The target was a DUF192 domain-containing protein from Enterobacterales. Its site consisted mostly of loops, with a short helical stretch at one edge, and the binder was an antibody Fv. No binding measurements entered this work, and every structure and outcome was computed.

Target sequence: MKKTLLSLTLLATTCQASAQPCTVIFENGQLITLPAAVTQADQVKGLSGDNHNTGLILAWNTAEPRAVWMKNTPNPLTAAFISANGVIQSVQDMQPNSDTAHSSLHPTIAIIEMRTEKFKQFKLSKGDKVISSQCFPLK

Starting design: VH: QVHLQQSGAELMKPGASVKISCKATGYTLADHLMEWVKQRPGHGLEWLGEILPAAGYIHYNEKFKGKATFTTDTSSNTAYMQLSSLTSEDSAVYYCSRIDGSTGIDYWGQGTSVTVSS VL: DIVMTQATPSIPVTPGESVSISCRSNKSLVDDDGSIYLYWFLQRPGQSPRLLIFRNSDRASGVPDRFSGSGSGTAFTLRISRVEAADVGIYFCLQDYNFTETFGAGTKLELK

Backbone model:
Amino acid sequence: MKKTLLSLTLLATTCQASAQPCTVIFENGQLITLPAAVTQADQVKGLSGDNHNTGLILAWNTAEPRAVWMKNTPNPLTAAFISANGVIQSVQDMQPNSDTAHSSLHPTIAIIEMRTEKFKQFKLSKGDKVISSQCFPLK
Amino acid sequence: QVHLQQSGAELMKPGASVKISCKATGYTLADHLMEWVKQRPGHGLEWLGEILPAAGYIHYNEKFKGKATFTTDTSSNTAYMQLSSLTSEDSAVYYCSRIDGSTGIDYWGQGTSVTVSS
Amino acid sequence: DIVMTQATPSIPVTPGESVSISCRSNKSLVDDDGSIYLYWFLQRPGQSPRLLIFRNSDRASGVPDRFSGSGSGTAFTLRISRVEAADVGIYFCLQDYNFTETFGAGTKLELK
């Protein structure tokens, strides 16, 4: 029993493996599973230098003004900014390695970042709505 | 047209604080990453850190944590860097800069000389 | 921290010569995608620094093609073919691999 609790304690320290999978389900039936970045360090890192992941979900517990950047990020990405009610408020294409911030239009609970080519396959746009998420709350 | 204009030279006493300004024209300062750099004679360039105001992102060089503080005023499109508890080691020229890694275009302020008298 | 070393503090040159300036890191600067976040700056006397090379080998806007950057891993070189008098100044390398930026100590290019 105590050894099992030590194992659970080790699982609780999985915050060092903060890129846990997160599945997001949209009202239109699209399903996206990507690593989640929930710590500031993972969010700052983003997809910088990453050849293995084609996308990342930046997630928070509260909706606030947010921005993302493309520092040291060589692949074109598209960001979908998600409001607390699950609605995509904006979709922004981001230039590789740009110093330009891409800011939310409204308070944002999550941002789905994905290789632009891959994002197109989901046919998502402003107004599409998340109905379920494993890594951020919905209002 | 993009230009970074820094405040003038400062002559300071040990233990005081100083606040250096960097006014941006030709772009919206809050939307772009800004770097702060220190240059002492004989010590080359040292990175103090960077700020991206729109993201609420500030990253200090650990060596300068507690020494340097970055702020911005979006209404005046001006960045600030404050140095606290000044010593002779803080006597230097300080630069603000913006470097776009996608275009290879950089912008630098003209530098602000801070002299801490003994 | 990543330490950047420019072992040569000064290089005397005659206009028209070619010169190479070296920079080394104590850790590899090559990212998993092959990107290299190494930068070269020139600071002419009395001026602010100016970007010459970004991402190891890309020339900054307005920089002549006689400047070129190369290298990989931990060893990097800025080559200046046919040096001009206006090239006098201090050359710094900078790494931004891990978002904590560090400069080399600089290499001064001086006329003989």

Residues are numbered sequentially along each chain, not by an antibody scheme. Binder residues are marked VH or VL, and unmarked residues belong to the target.

Trial 1 made the replacement VH Gly56→Arg in CDR-H2, where the glycine had no stable contact. Relative to the starting design, it did not appreciably alter the predicted association. The arginine formed a salt bridge with Glu64 and a hydrogen bond to the Pro65 backbone, but repulsion from nearby Arg66 may have offset both. The starting sequence remained the working design.

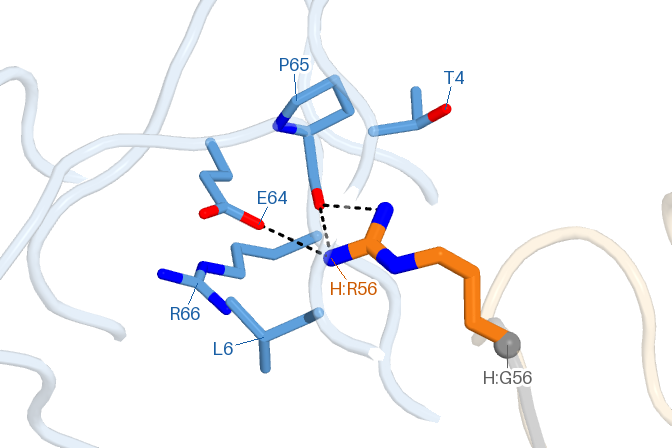
VH Gly56→Arg near Glu64, Pro65 and Arg66, with the old residue in gray, the new one in orange and target residues in blue. Throughout, dashed lines are the polar contacts of just the one model drawn; the description keeps to bonds found in a majority of the models.

Trial 2 combined VL Ser35→Tyr + VL Tyr39→Val, at positions that grazed Pro74 and Asn72, respectively. When the pair was modeled, the complex was greatly destabilized, and it was dropped. No reliable pose emerged, so neither the cause nor the responsible replacement could be identified.

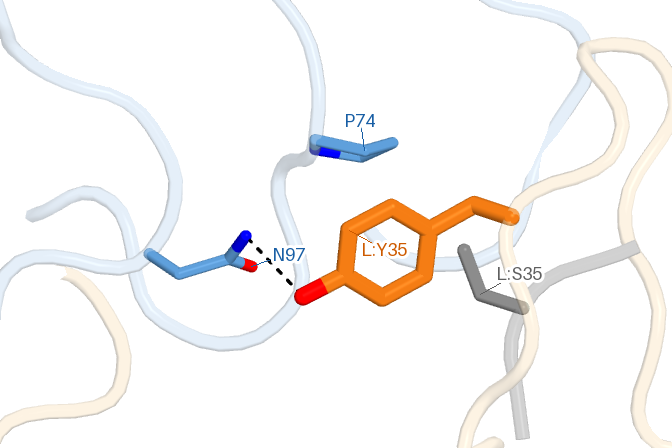
VL Ser35→Tyr with Pro74 and Asn97.

Trial 3 combined VH Asp31→Ser + VH Gly101→Pro. The aspartate shared a backbone hydrogen bond with Ala101, and the glycine brushed Asn97. The pair likely made a looser binder and was discarded. The pose was too uncertain to interpret, although proline may have restricted the CDR-H3 backbone.

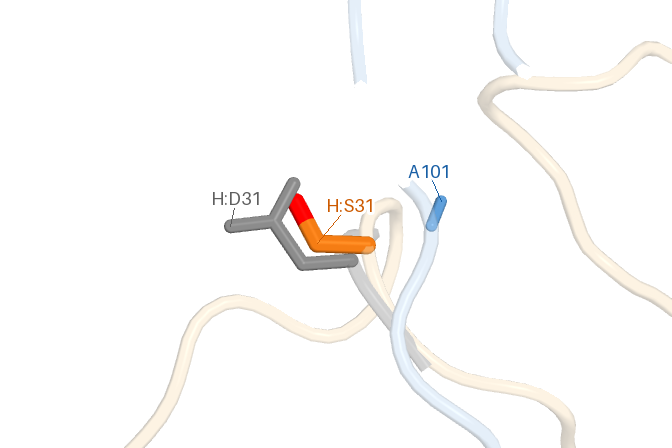
VH Asp31→Ser beside the target's Ala101.

Trial 4 was VL Asp33→Asn in CDR-L1, where the aspartate lay against Gly49, Asn51 and Pro74. Introducing it raised predicted binding, and it entered the working design. The asparagine stayed against Asn51 and Pro74 and hydrogen-bonded to Asn75 and the Asp50 backbone. A neutral amide that can donate hydrogen bonds probably suited this loop better than a carboxylate close to Asp50.

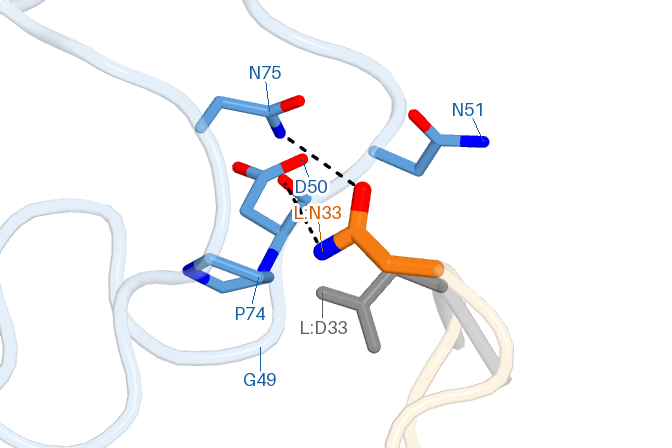
VL Asp33→Asn among Gly49, Asp50, Asn51, Pro74 and Asn75.

Trial 5 was VH Ala55→Met, at a CDR-H2 position that only just reached Ala67. It greatly strengthened the predicted association and was carried forward. The methionine packed against Ala67, Val68 and Trp69, suggesting that its long, flexible side chain covered nonpolar surface that alanine had left open. Elsewhere, the VH Gly56 backbone gained a hydrogen bond to Gln40, while VL Asn33 lost its bond to Asp50.

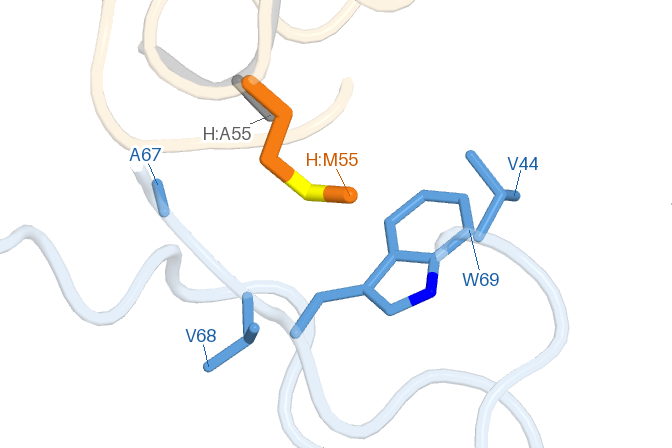
VH Ala55→Met with Val44, Ala67, Val68 and Trp69.

Trial 6 was VH Ser102→His in CDR-H3. The serine rested on Asn97 and Ser98 and shared a backbone hydrogen bond with Asn97. The modeled complex was essentially unaffected, and serine stayed. Histidine kept that bond, contacted Gln95, Pro96 and Ser98, and hydrogen-bonded to the Pro96 backbone. The main-chain pairing common to both residues may have mattered more than the side chain.

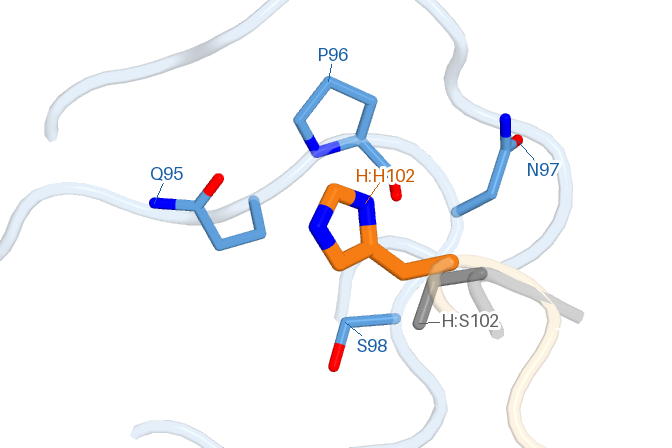
VH Ser102→His along Gln95, Pro96, Asn97 and Ser98.

Trial 7 was VH Leu33→Tyr, where the CDR-H1 leucine packed against Trp69 and Lys71. It likely made a much looser binder and was rejected. Tyrosine retained both contacts and reached Asp99, and VL Asp32 settled against Asn51. These contacts did not explain the loss, though the larger, rigid ring may have fitted poorly in a space suited to leucine.

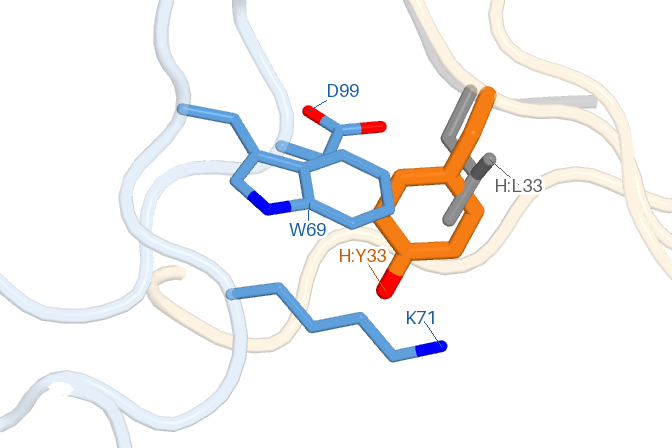
VH Leu33→Tyr with Trp69, Lys71 and Asp99.

Trial 8 was the reversion VL Asn33→Asp. The asparagine touched Asn51 and Pro74 and hydrogen-bonded to Asn75. Restoring aspartate sharply lowered predicted binding, so asparagine stayed. The aspartate lay against Gly49, Asn51 and Pro74 without the Asn75 bond. This agreed with trial 4 and supported the inference that negative charge was unwelcome at this position.

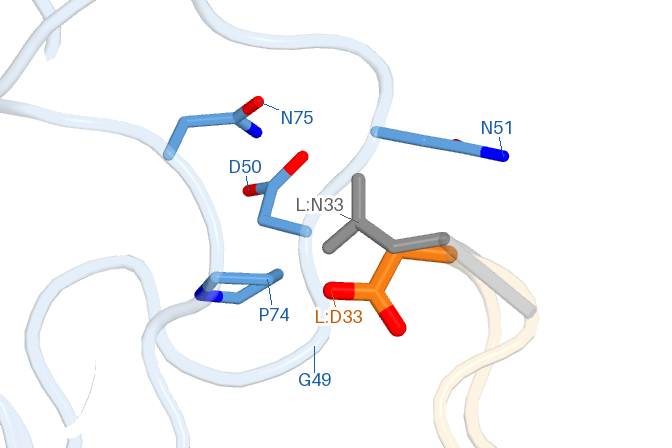
VL Asn33→Asp among Gly49, Asp50, Asn51, Pro74 and Asn75.

Trial 9 was VL Asp32→Ser, where the aspartate skimmed Gly49, Asn51 and His52. Relative to the working design, the predicted association hardly changed, and the replacement was not kept. Serine hydrogen-bonded to the backbones of Gly49 and Asn51. At such an apparently peripheral position, these bonds may simply have replaced bonds to water.

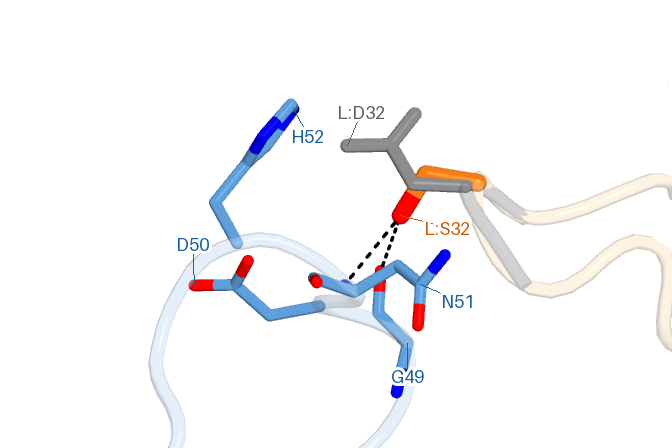
VL Asp32→Ser near Gly49, Asp50, Asn51 and His52.

Trial 10 combined VH Met55→Tyr + VL Tyr37→Met. The methionine covered Ala67, Val68 and Trp69, while the CDR-L1 tyrosine lay against Asn72 and hydrogen-bonded to its backbone. The modeled complex was strongly destabilized, and the pair was dropped. VH Tyr55 touched Val44, Ala67 and Val68 and bonded to the Gln43 and Val44 backbones, but left Trp69. VL Met37 touched Asn72 without the hydrogen bond. Either loss could have contributed.

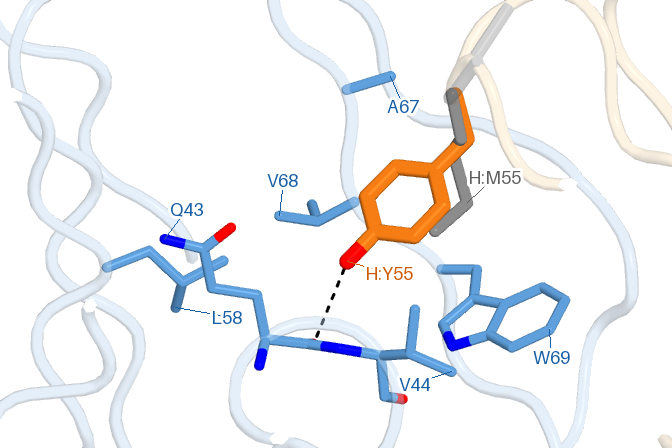
VH Met55→Tyr with Gln43, Val44, Ala67, Val68 and Trp69.

Trial 11 combined VH Arg98→Asn + VL Tyr97→Arg. The arginine formed a salt bridge with Asp99, and the tyrosine grazed Asn72. The pair likely made the binder neither tighter nor looser and was not adopted. VH Asn98 had no stable contact, and VL Arg97 still only grazed Asn72. The salt bridge therefore seemed dispensable, unless the second replacement compensated for it.

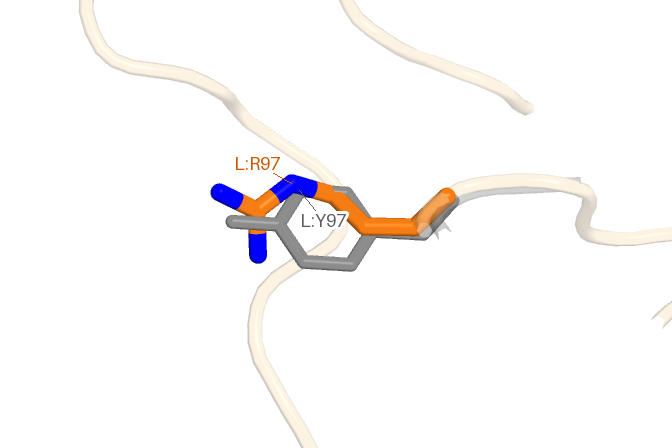
VL Tyr97→Arg, with no target residue close enough to be drawn.

Trial 12 combined VL Tyr37→Ser + VL Arg55→Lys. The tyrosine packed and hydrogen-bonded at Asn72, and the CDR-L2 arginine rested on Asn97. Introducing the pair greatly lowered predicted binding, and it was discarded. Serine hydrogen-bonded to Asn72 without the ring's packing, lysine scarcely reached Asn97, and VL Phe99 lost contact with Val44 and Asn72. The smaller side chains probably loosened the VL side of the interface, though their effects could not be separated.

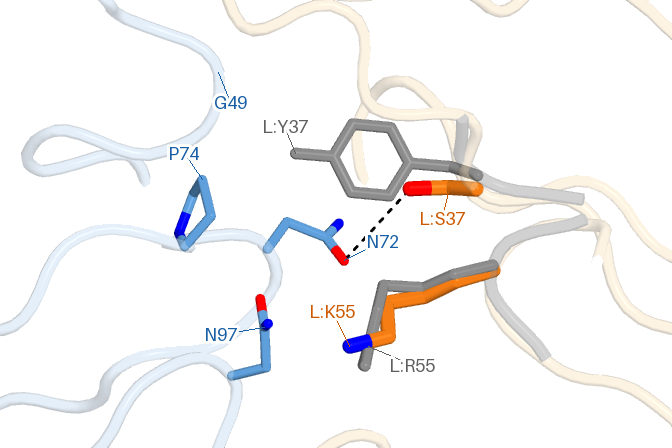
VL Tyr37→Ser + VL Arg55→Lys with Gly49, Asn72, Pro74 and Asn97.

Trial 13 was VH Gly101→Phe, where the glycine lightly touched Asn97. It left the predicted association about the same, and glycine stayed. The ring found no lasting partner, VH Leu52 lost contact with Ala101, and VH Ser102 lost its backbone bond to Asn97. The absence of a penalty suggested that even this bond was not essential.

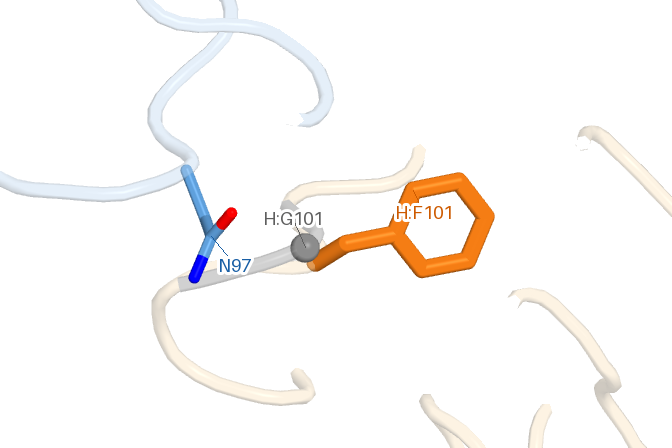
VH Gly101→Phe near Asn97.

Trial 14 was VL Tyr37→Asn alone, again replacing the residue that packed against Asn72 and bonded to its backbone. The modeled complex was destabilized, and tyrosine was retained. Asparagine touched Asn72 but made no hydrogen bond, while VL Asn33 gained contact with Gly49. Tyrosine probably suited the position by supplying both a broad ring and a hydroxyl that reached the backbone, a combination that methionine and serine also lacked.

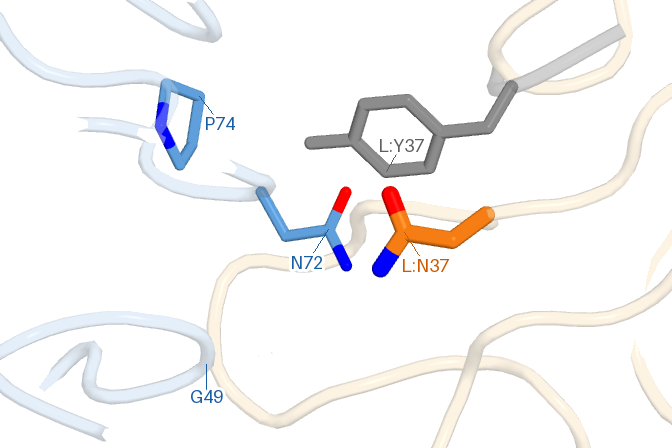
VL Tyr37→Asn with Gly49, Asn72 and Pro74.

Trial 15 combined VH Ala30→Lys + VH Gly56→Arg. The alanine had no stable contact, and the glycine backbone hydrogen-bonded to Gln40. The pair likely made a tighter binder, and both joined the working design. The lysine found no steady partner. The arginine kept the Gln40 bond and, as in trial 1, engaged Glu64 and the Pro65 backbone while lying near Arg66. Having been neutral alone in that earlier design, it may now have benefited from adjacent VH Met55, or the lysine may have helped indirectly.

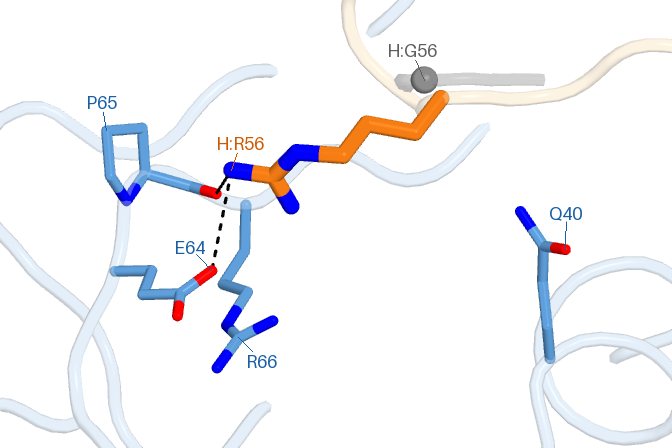
VH Gly56→Arg with Gln40, Glu64, Pro65 and Arg66.

Trial 16 was VH Tyr57→Pro, where the CDR-H2 tyrosine packed against Val44 and Trp69. Introducing it greatly lowered predicted binding, so it was rejected. Proline touched the same residues and VH His59 reached Trp69, but VH Arg56 lost its bonds to Gln40, Glu64 and Pro65. Proline's constrained backbone probably reshaped the loop and displaced its neighbor.

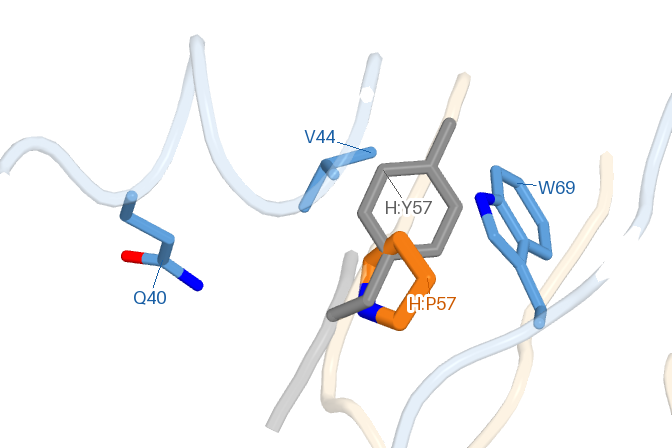
VH Tyr57→Pro with Gln40, Val44 and Trp69.

The best design overall came from trial 15 and carried VH Ala30→Lys + VH Ala55→Met + VH Gly56→Arg + VL Asp33→Asn. It was predicted to bind far better than the starting design, with a confidently modeled interface.

Final design: VH: QVHLQQSGAELMKPGASVKISCKATGYTLKDHLMEWVKQRPGHGLEWLGEILPAMRYIHYNEKFKGKATFTTDTSSNTAYMQLSSLTSEDSAVYYCSRIDGSTGIDYWGQGTSVTVSS VL: DIVMTQATPSIPVTPGESVSISCRSNKSLVDDNGSIYLYWFLQRPGQSPRLLIFRNSDRASGVPDRFSGSGSGTAFTLRISRVEAADVGIYFCLQDYNFTETFGAGTKLELK

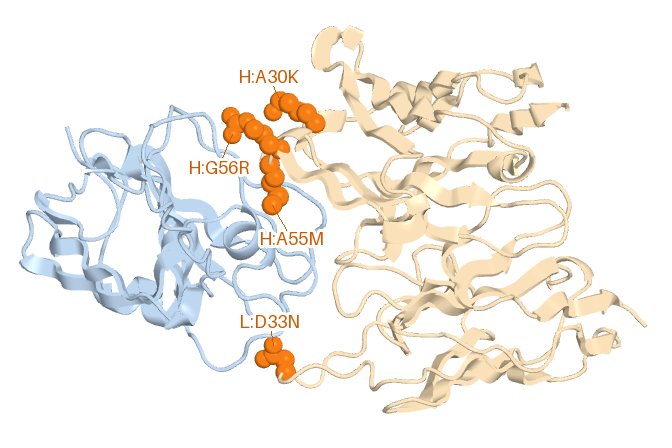
The whole final complex, with the target in pale blue, the binder in pale orange and side chains that differ from the start as orange spheres.

Taken together, the predictions favored close nonpolar packing around Trp69, with flexible methionine at VH 55 extending over Ala67 and Val68, leucine at VH 33, and tyrosine at VH 57 also covering Val44. On the VL side, they favored a neutral amide at position 33 beside Asn51 and Pro74, and tyrosine at position 37 against Asn72. Arginine at VH 56 reached Glu64 but helped only in the later design, together with VH Lys30. VH Glu50, VL Asp96 and VL Glu101 formed salt bridges with Lys71 in both the starting and final models, although their importance went untested.

The predictions argued against tyrosine at VH 33, proline at VH 57, aspartate at VL 33 and giving up the tyrosine at VL 37. Extra hydrogen bonds from VH 102 or VL 32, and extra bulk at VH 101, brought no computed gain.